Side-chain recognition of a DUF952 protein by an antibody Fv

The starting design was an antibody Fv modelled against a helix and the neighbouring loops and strands of a DUF952 domain-containing protein from Granulosicoccus. Every structure and binding effect described here was computed, not measured.

Target: MSEIARIFHIAQSADILPLDQGKDYRCASLDTEGFIHCCDQRQLSGVVSRYYNENDAVQLMIIEVDKIEAPLILENTVGGAELFPHIYGPINASCIIDVVPFGIHSDERMGLFE

Starting design: VH: QVQLLQSGAELVRPGASVTLSCKASGYDFAKSWTHWVKQTPVRGLDWIGAFHPKYEAVASNQKVKGRAILTADKSSSTAYMELRSLTSEDSAVYYCTRFGKDPELRVWGTGTTVTVSS VL: DVLMTQTPLSLPVSLGGQASISCRSSQSLLDYHGDNALEWYLQKPGQSPKLLIYKASNRLSGVPDRFSGSGSGTDFTLKISRVETEDLGVYYCFQNLHVPWTFGGGTKLEIK

The predicted pose of the binder on its target:
């Protein structure tokens, strides 16, 4: 998909701290499901509305697809028709374009990544 | 010359709050985590948490949740830790530190002594 | 939380002798890249802690080669050969893999 250059991951604040030590990003789903949940731009608002807990401190991770080292698979693992990008391994720091603050109702922030 | 300049000693009453400051120079403060570490003679060193100004991200020890609030002012390159509802167990030396991935560039502040007196 | 158990708590040594400090973690400190996220710090009286060893065995520049770190996973050792007066203070092990990051309880190195 040469036109899909970026995918997004909603990260917990504590999970991004190891990046400061030169370590790859990991979150709980890698241990429990074997992959890290991502989405493209169009899917982001739907993911936020379904899975965001208002008490969670979260950040939006912007990922450059061409630099991802772990396997990236577009698939549906939750019973719907829509395919989502899943990363089957830790996210290497070198593919992370940016990490930005993410509000649960910040439609303006979602538009900044088009 | 990376430096962390910490605020001076604090004498405070139980139940009050105190805010400690840590002014950074010599590196990109807004794109770095600033960490806070508590030291007492009995318990030694305890990691409190860290704040990243650009990400607006916090990671903290659950033992201090709701009592230690970590913030920063990017324009002054200053990290802050507010300690609320102080008890005598909060009497300690508090360090700010930069735990970067390059171990040669790590630096600790000189510490701020907080004394909570009855 | 990862518990870091450091022994002994107090370690008297003769000048020129050897010291050995143990640090054990309740969880593996081996990261995805095969590096151990274990560090050793020395705090001299009246000073802030200073890094000596990172990734279990790598000496920071300027640290004498009489300091050596070893171990992997959950068991780690700091050895100091030919102890000098400048080596006195409290040694801490520290893990930075699992949040919250945790320190060992410290080992006070002193001359007997």
């Amino acid at each position: 998909m040469s036109e899909i250059a970026r995918i997004f991951h909603i990260a917990q604040s504590a999970d991004i701290l190891p990046l400061d030590q030169g370590k790859d990003y990991r979150c709980a789903s890698l241990d429990t499901e074997g992959f890290i949940h991502c989405c493209d731009q169009r899917q982001l608002s739907g993911v936020v509305s379904r899975y965001y807990n208002e008490n969670d401190a979260v950040q939006l991770m912007i990922i450059e697809v061409d630099k991802i080292e772990a396997p990236l698979i577009l698939e549906n693992t939750v019973g719907g028709a829509e395919l989502f990008p899943h990363i089957y391994g830790p996210i290497n720091a070198s593919c992370i374009i940016d990490v930005v603050p993410f509000g649960i109702h910040s439609d303006e922030r979602m538009g900044l990544f088009e | 010359q990376v430096q962390l300049l910490q605020s001076g000693a604090e004498l405070v009453r139980p139940g009050a709050s105190v805010t400690l400051s840590c002014k950074a120079s010599g590196y990109d403060f807004a794109k770095s985590w600033t960490h806070w570490v508590k030291q007492t003679p009995v318990r030694g060193l305890d990691w409190i948490g860290a704040f990243h100004p650009k990400y607006e991200a916090v990671a903290s020890n659950q033992k201090v949740k709701g009592r230690a609030i970590l913030t920063a002012d990017k324009s002054s390159s200053t990290a802050y830790m507010e300690l609320r509802s102080l008890t005598s167990e909060d009497s300690a030396v508090y360090y700010c530190t930069r735990f970067g991935k390059d171990p040669e560039l790590r630096v600790w502040g000189t510490g701020t002594t907080v004394t909570v007196s009855s | 939380d990862v518990l870091m158990t450091q022994t002994p708590l107090s370690l008297p040594v003769s000048l020129g002798g050897q010291a050995s400090i143990s640090c054990r973690s309740s969880q593996s400190l081996l990261d995805y890249h095969g590096d151990n996220a274990l560090e050793w710090y020395l705090q001299k009286p009246g000073q802030s802690p200073k890094l000596l060893i990172y990734k279990a065995s790598n000496r920071l520049s300027g640290v004498p080669d009489r300091f050596s770190g070893s171990g992997s996973g959950t068991d780690f050792t700091l050895k100091i050969s030919r102890v000098e007066t400048e080596d006195l203070g409290v040694y801490y092990c520290f893990q930075n893999l699992h949040v919250p990051w945790t320190f060992g309880g410290g080992t006070k190195l002193e001359i007997k």

Numbering is sequential along each chain; binder residues carry VH or VL, and unprefixed residues belong to the target. On the helix, Leu17 lay against VH Trp33, VH His35, VH Trp47, VH Ala59 and VL Trp101, while Gln21 hydrogen-bonded to CDR-H3 and VL Asn96. CDR-H2 reached the strands, and CDR-L1 met the loops at Asp24 and Pro90. Each mutant was built from and compared with the reference, the best design so far.

1. For VH His52Leu with VH Ala57Ser, the model expected binding to fall. The serine hydrogen-bonded to Gln59, which alanine had simply rested against, and VH position 52 made no steady contact in either form. Nearby, VH Lys54 lost its salt bridge to Asp98 and VH Tyr55 shifted off Ile16, suggesting that a rearranged CDR-H2 cost more than the new bond supplied.

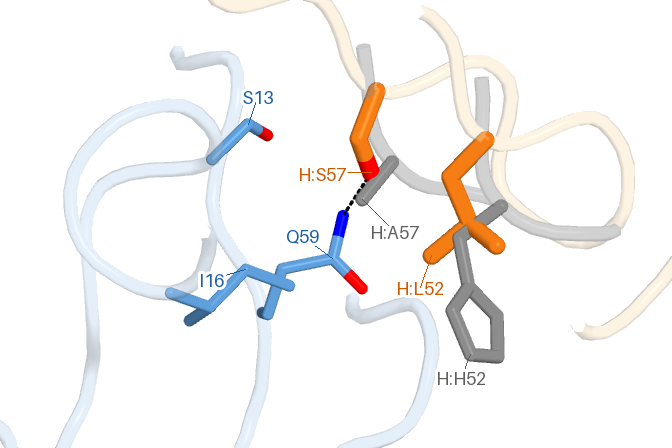
VH Ala57Ser and VH His52Leu near Ser13, Ile16 and Gln59, with old side chains gray, new ones orange and target residues blue. These views use one predicted model apiece and draw its polar contacts as dashes; the text follows the consensus of the predictions, so the two can differ.

2. VH Tyr55Trp was predicted to perform like the reference. The larger ring kept tyrosine's contacts with Ile16 and Val99, reached Leu19 and hydrogen-bonded to the Val99 backbone. There was evidently room for it, but the added contacts brought no clear advantage.

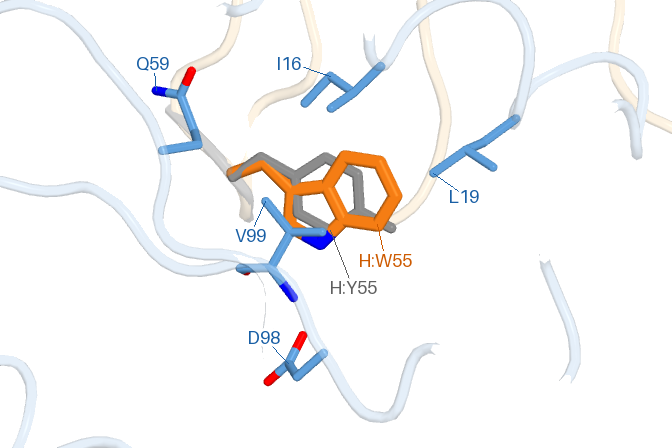
VH Tyr55Trp with Ile16, Leu19, Asp98 and Val99.

3. The mutant with VL Asn58Asp and VL Trp101Phe was expected to bind more avidly and became the reference. Phenylalanine covered Leu17 and Gln21 as tryptophan had, while VL position 58 remained without steady contact. VH Ala50 now met Leu17, VH His35 hydrogen-bonded to Asp20, and VL Asp31 reached Lys23. The smaller ring may have let the helix settle closer, although neither substitution was tested alone.

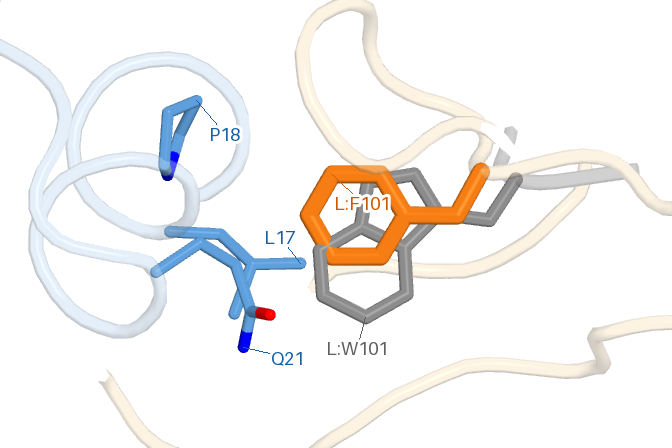
VL Trp101Phe with Leu17, Pro18 and Gln21.

4. For VH Ala50Glu, predicted binding fell sharply. Alanine had lain against Leu17, and with glutamate the model could not place the binder reliably. A longer, charged side chain was probably too bulky and too costly to desolvate beside that leucine.

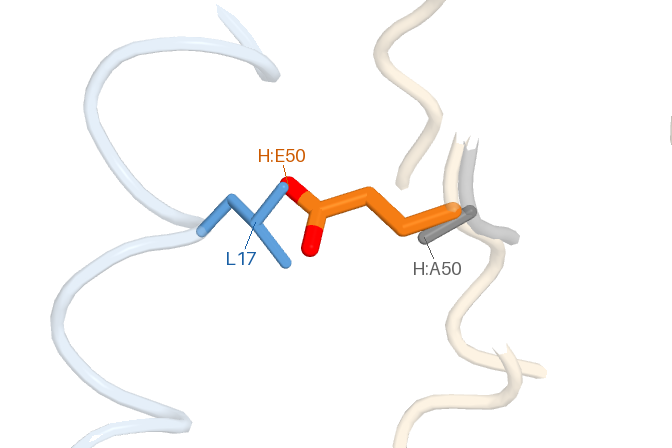
VH Ala50Glu beside Leu17, superimposed on the reference pose.

5. VH Ala50Arg with VL Val99Pro was predicted to underperform the reference badly. Both original residues had touched Leu17, the valine also Pro18, and the mutant had no dependable docking position. The opposite charge at VH position 50 thus offered no rescue, though proline may also have distorted CDR-L3.

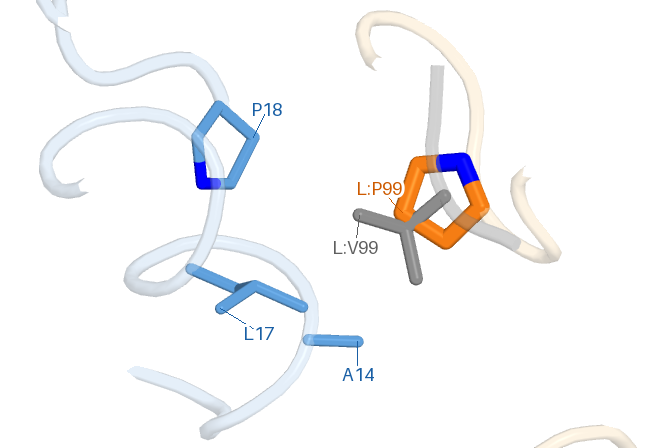
VL Val99Pro near Ala14, Leu17 and Pro18, superimposed on the reference pose.

6. The binder with VH Tyr55Ile and VH Lys101Pro was expected to bind about as avidly as the reference. Isoleucine kept the Val99 contact but lost Ile16. Proline, lacking an amide hydrogen, gave up lysine's backbone bond to Asp20 and only grazed the target. VH Gly100 took over that bond, which may have compensated.

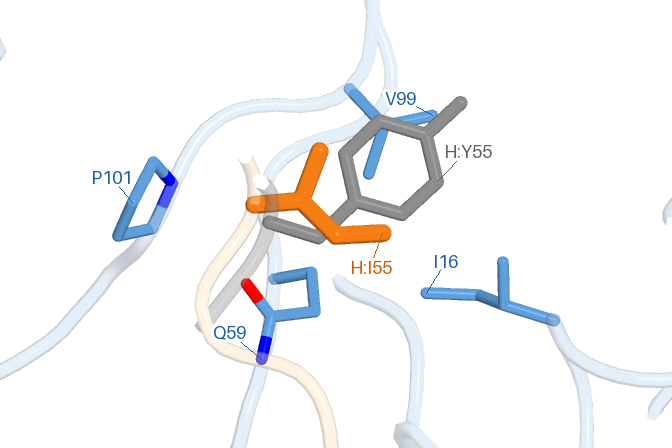
VH Tyr55Ile with Ile16, Gln59, Val99 and Pro101.

7. For VH Glu56Met, the model expected binding to hold. Methionine lay against Pro101 as glutamate had, but the backbone hydrogen bond to Gln59 disappeared. Neither that bond nor the negative charge appeared essential.

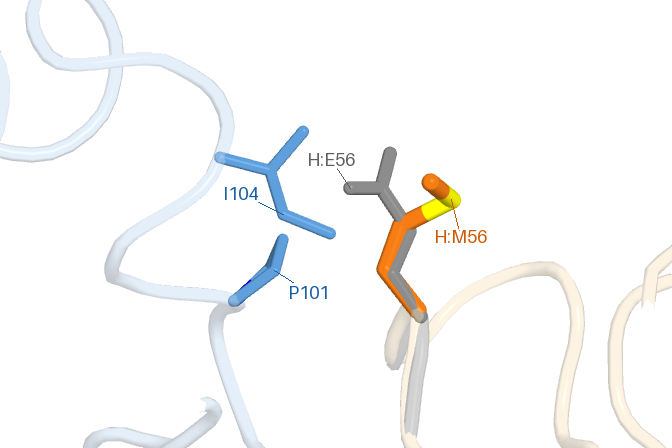
VH Glu56Met with Pro101 and Ile104.

8. VH Gly100Leu was predicted to fall far short of the reference. Like glycine, leucine scarcely reached Asp20 and Gln21. VH Phe99 gained a backbone bond to Gln21, but the VH His35 bond to Asp20 and the VL Asp31 salt bridge to Lys23 were lost. The added bulk seemingly disturbed the fit while supplying little packing.

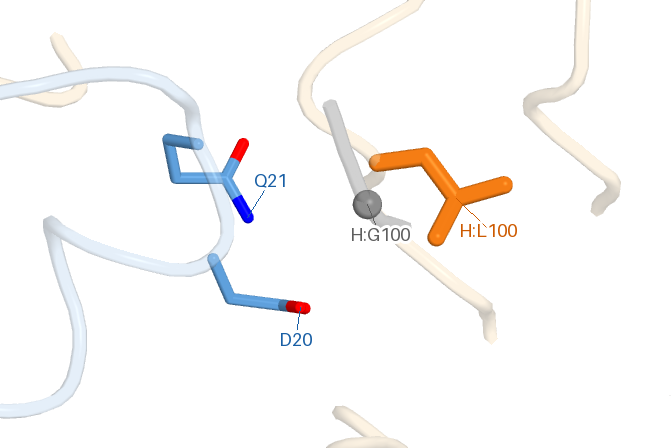
VH Gly100Leu with Asp20 and Gln21.

9. With VH Tyr55Ala and VH Lys101Pro, the binder was expected to bind about as avidly as the reference. Alanine still touched Val99, though not Ile16, and VH Gly100 again supplied the backbone bond to Asp20 that proline gave up. In this pairing, an aromatic ring at VH position 55 was dispensable.

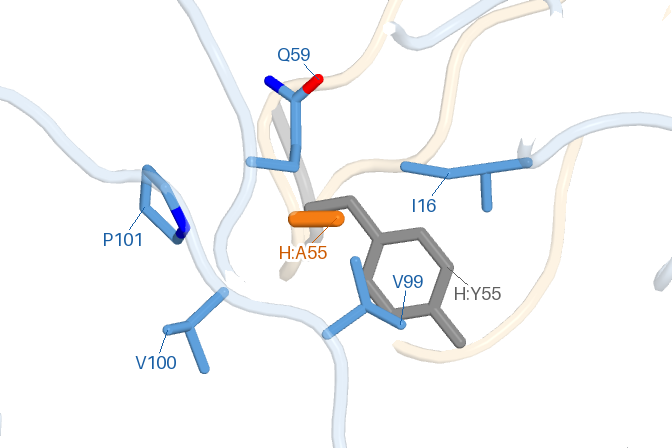
VH Tyr55Ala with Ile16, Gln59, Val99 and Pro101.

10. For VH Gly100Lys, the model expected binding to fall. Lysine formed a salt bridge with Asp20, which glycine had only skirted, but VH His35 again lost its bond to that residue. The complementary charge may explain why lysine fared less badly than leucine, yet it apparently did not repay the cost of a long side chain.

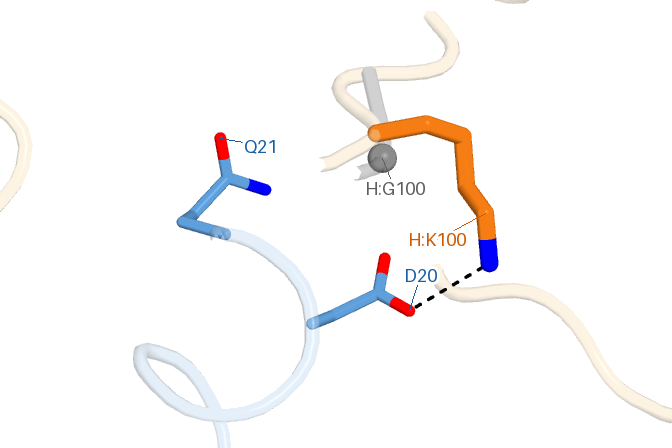
VH Gly100Lys with Asp20 and Gln21.

11. VH Ala50Asp with VH Gly100Tyr was predicted to perform far below the reference. No credible complex emerged, so new contacts could not be assigned. The mutant put charge beside Leu17 and bulk near Asp20 and Gln21, and earlier results suggested that either could have been responsible.

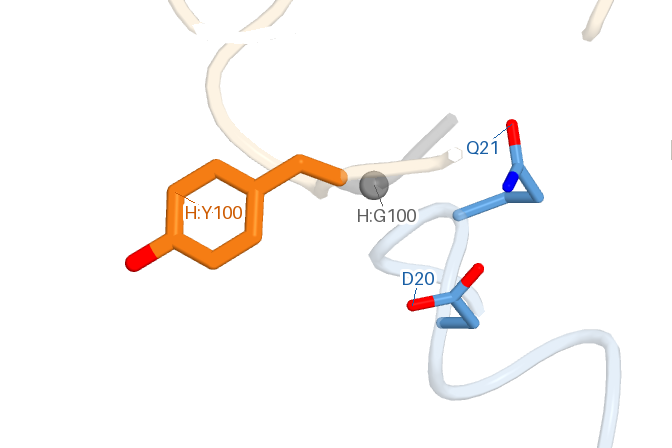
VH Gly100Tyr near Asp20 and Gln21, superimposed on the reference pose.

12. The binder with VH Phe99His was expected to bind more avidly and became the reference. Phenylalanine had hardly engaged Asp20 or Gln21, whereas histidine hydrogen-bonded to Gln21 through both backbone and side chain. A polar ring presumably suited the glutamine amide better, enough to outweigh losing the VH His35 bond to Asp20.

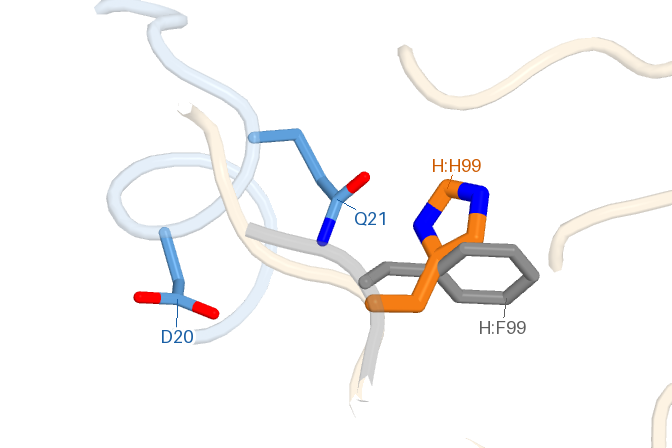
VH Phe99His with Asp20 and Gln21.

13. For VH Tyr55Val with VH Gly100Asp, predicted binding dropped steeply. Valine touched Gln59 instead of Ile16 and Val99, and CDR-H2 lost hydrogen bonds to Gln59 and the Val99 backbone. Aspartate made little contact, and none with Asp20. Repulsion from that acid was plausible, but could not be separated from the shift in CDR-H2.

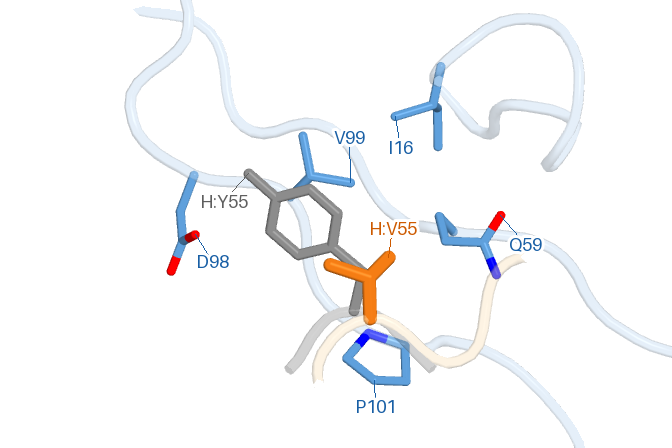
VH Tyr55Val with Ile16, Gln59, Asp98 and Val99.

14. VL Asn96Ser was predicted to underperform the reference by a wide margin. Asparagine had both hydrogen-bonded to Gln21 and pressed against it; serine, apparently too short, did neither. Neighbouring contacts with Leu17, Pro18 and Gln21 also vanished, suggesting that this amide pairing helped hold the helix in place.

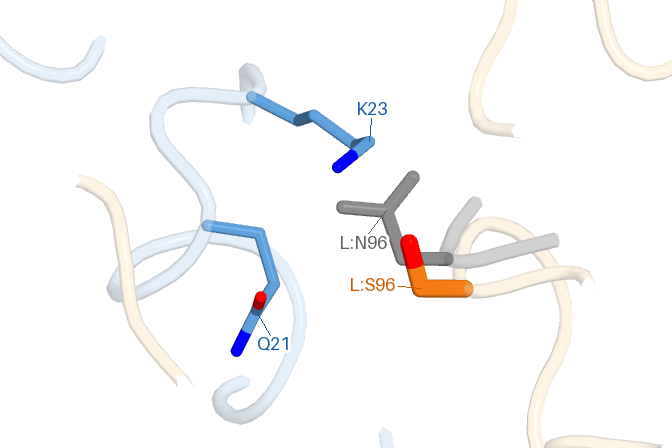
VL Asn96Ser with Gln21 and Lys23.

15. The binder with VH Ala59Gly and VL Leu97Tyr was expected to bind far less avidly. Tyrosine kept leucine's contact with Lys23 and added Arg26. Glycine, however, lost Leu17 and only brushed Ala14, and VH His35 also left Leu17. Loosened packing around that leucine was a likely cause, although the tyrosine could not be excluded.

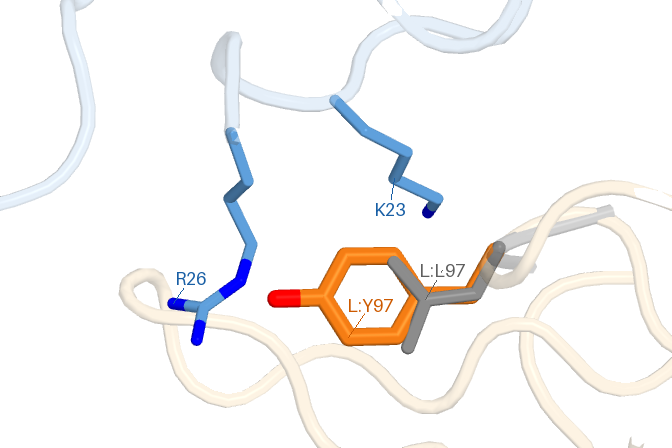
VL Leu97Tyr with Lys23 and Arg26.

16. For VH Leu105Lys with VL Tyr32Asp, the model expected binding to rise, and this mutant became the reference. Aspartate retained tyrosine's contact with Pro90 and formed a salt bridge with Arg26, despite lying near the like-charged Asp24. VH position 105 made no steady contact before or after. The salt bridge offered the simplest explanation, though an indirect contribution from the lysine remained possible.

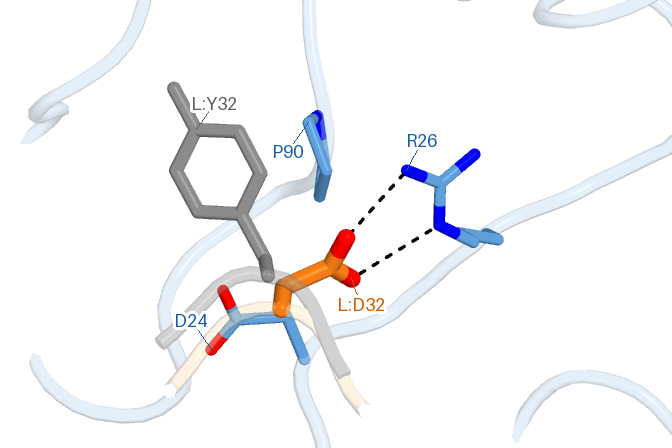
VL Tyr32Asp with Asp24, Arg26 and Pro90.

17. VH Lys54His with VH Gly100Thr was predicted to perform like the reference, which was retained. Histidine replaced lysine's salt bridge to Asp98 with a hydrogen bond and lost the bond to the Val99 backbone. Threonine, like glycine, made only glancing contact with Asp20 and Gln21, so a compact, neutral side chain seemed tolerable there, at least in this pairing.

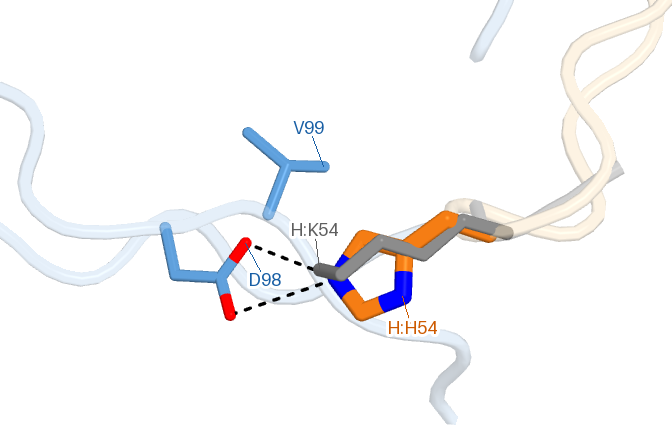
VH Lys54His with Asp98 and Val99.

The best design was mutant 16, carrying VH Phe99His, VH Leu105Lys, VL Tyr32Asp, VL Asn58Asp and VL Trp101Phe. It was predicted to bind far better than the starting design, with a confidently modelled interface.

Final design: VH: QVQLLQSGAELVRPGASVTLSCKASGYDFAKSWTHWVKQTPVRGLDWIGAFHPKYEAVASNQKVKGRAILTADKSSSTAYMELRSLTSEDSAVYYCTRHGKDPEKRVWGTGTTVTVSS VL: DVLMTQTPLSLPVSLGGQASISCRSSQSLLDDHGDNALEWYLQKPGQSPKLLIYKASDRLSGVPDRFSGSGSGTDFTLKISRVETEDLGVYYCFQNLHVPFTFGGGTKLEIK

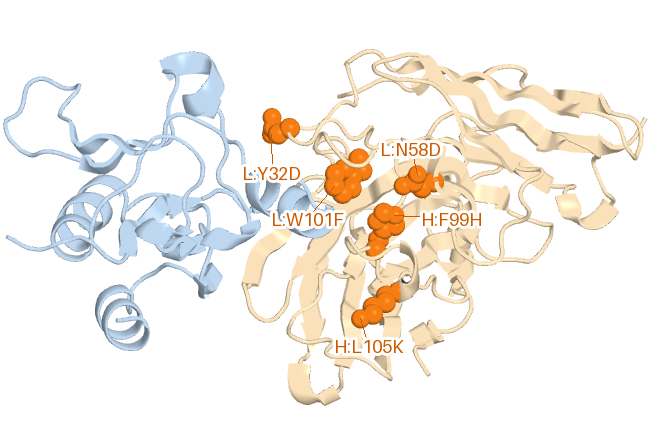
The final complex, with the target pale blue, the binder pale orange and side chains that differ from the start as orange spheres.

The predictions favored an interface centred on Leu17 and Gln21. Leu17 called for close, uncharged packing: alanines at VH 50 and VH 59, valine at VL 99 and surrounding aromatic rings, including phenylalanine at VL 101. Gln21 called for hydrogen-bonding partners long enough to reach it, namely VH His99 and VL Asn96. On the adjacent loop, the favored design paired VL Asp31 with Lys23 and VL Asp32 with Arg26. VH positions 54 to 56 and 101 were more permissive, although several of their substitutions were seen only in pairs.

The predictions argued against charge at VH 50, shortening VL Asn96, and long or bulky side chains at VH 100, where glycine or possibly threonine served best. Acid at VH 100 and glycine at VH 59 were also suspect. A new contact was most promising when the fit around Leu17 and Gln21 stayed intact.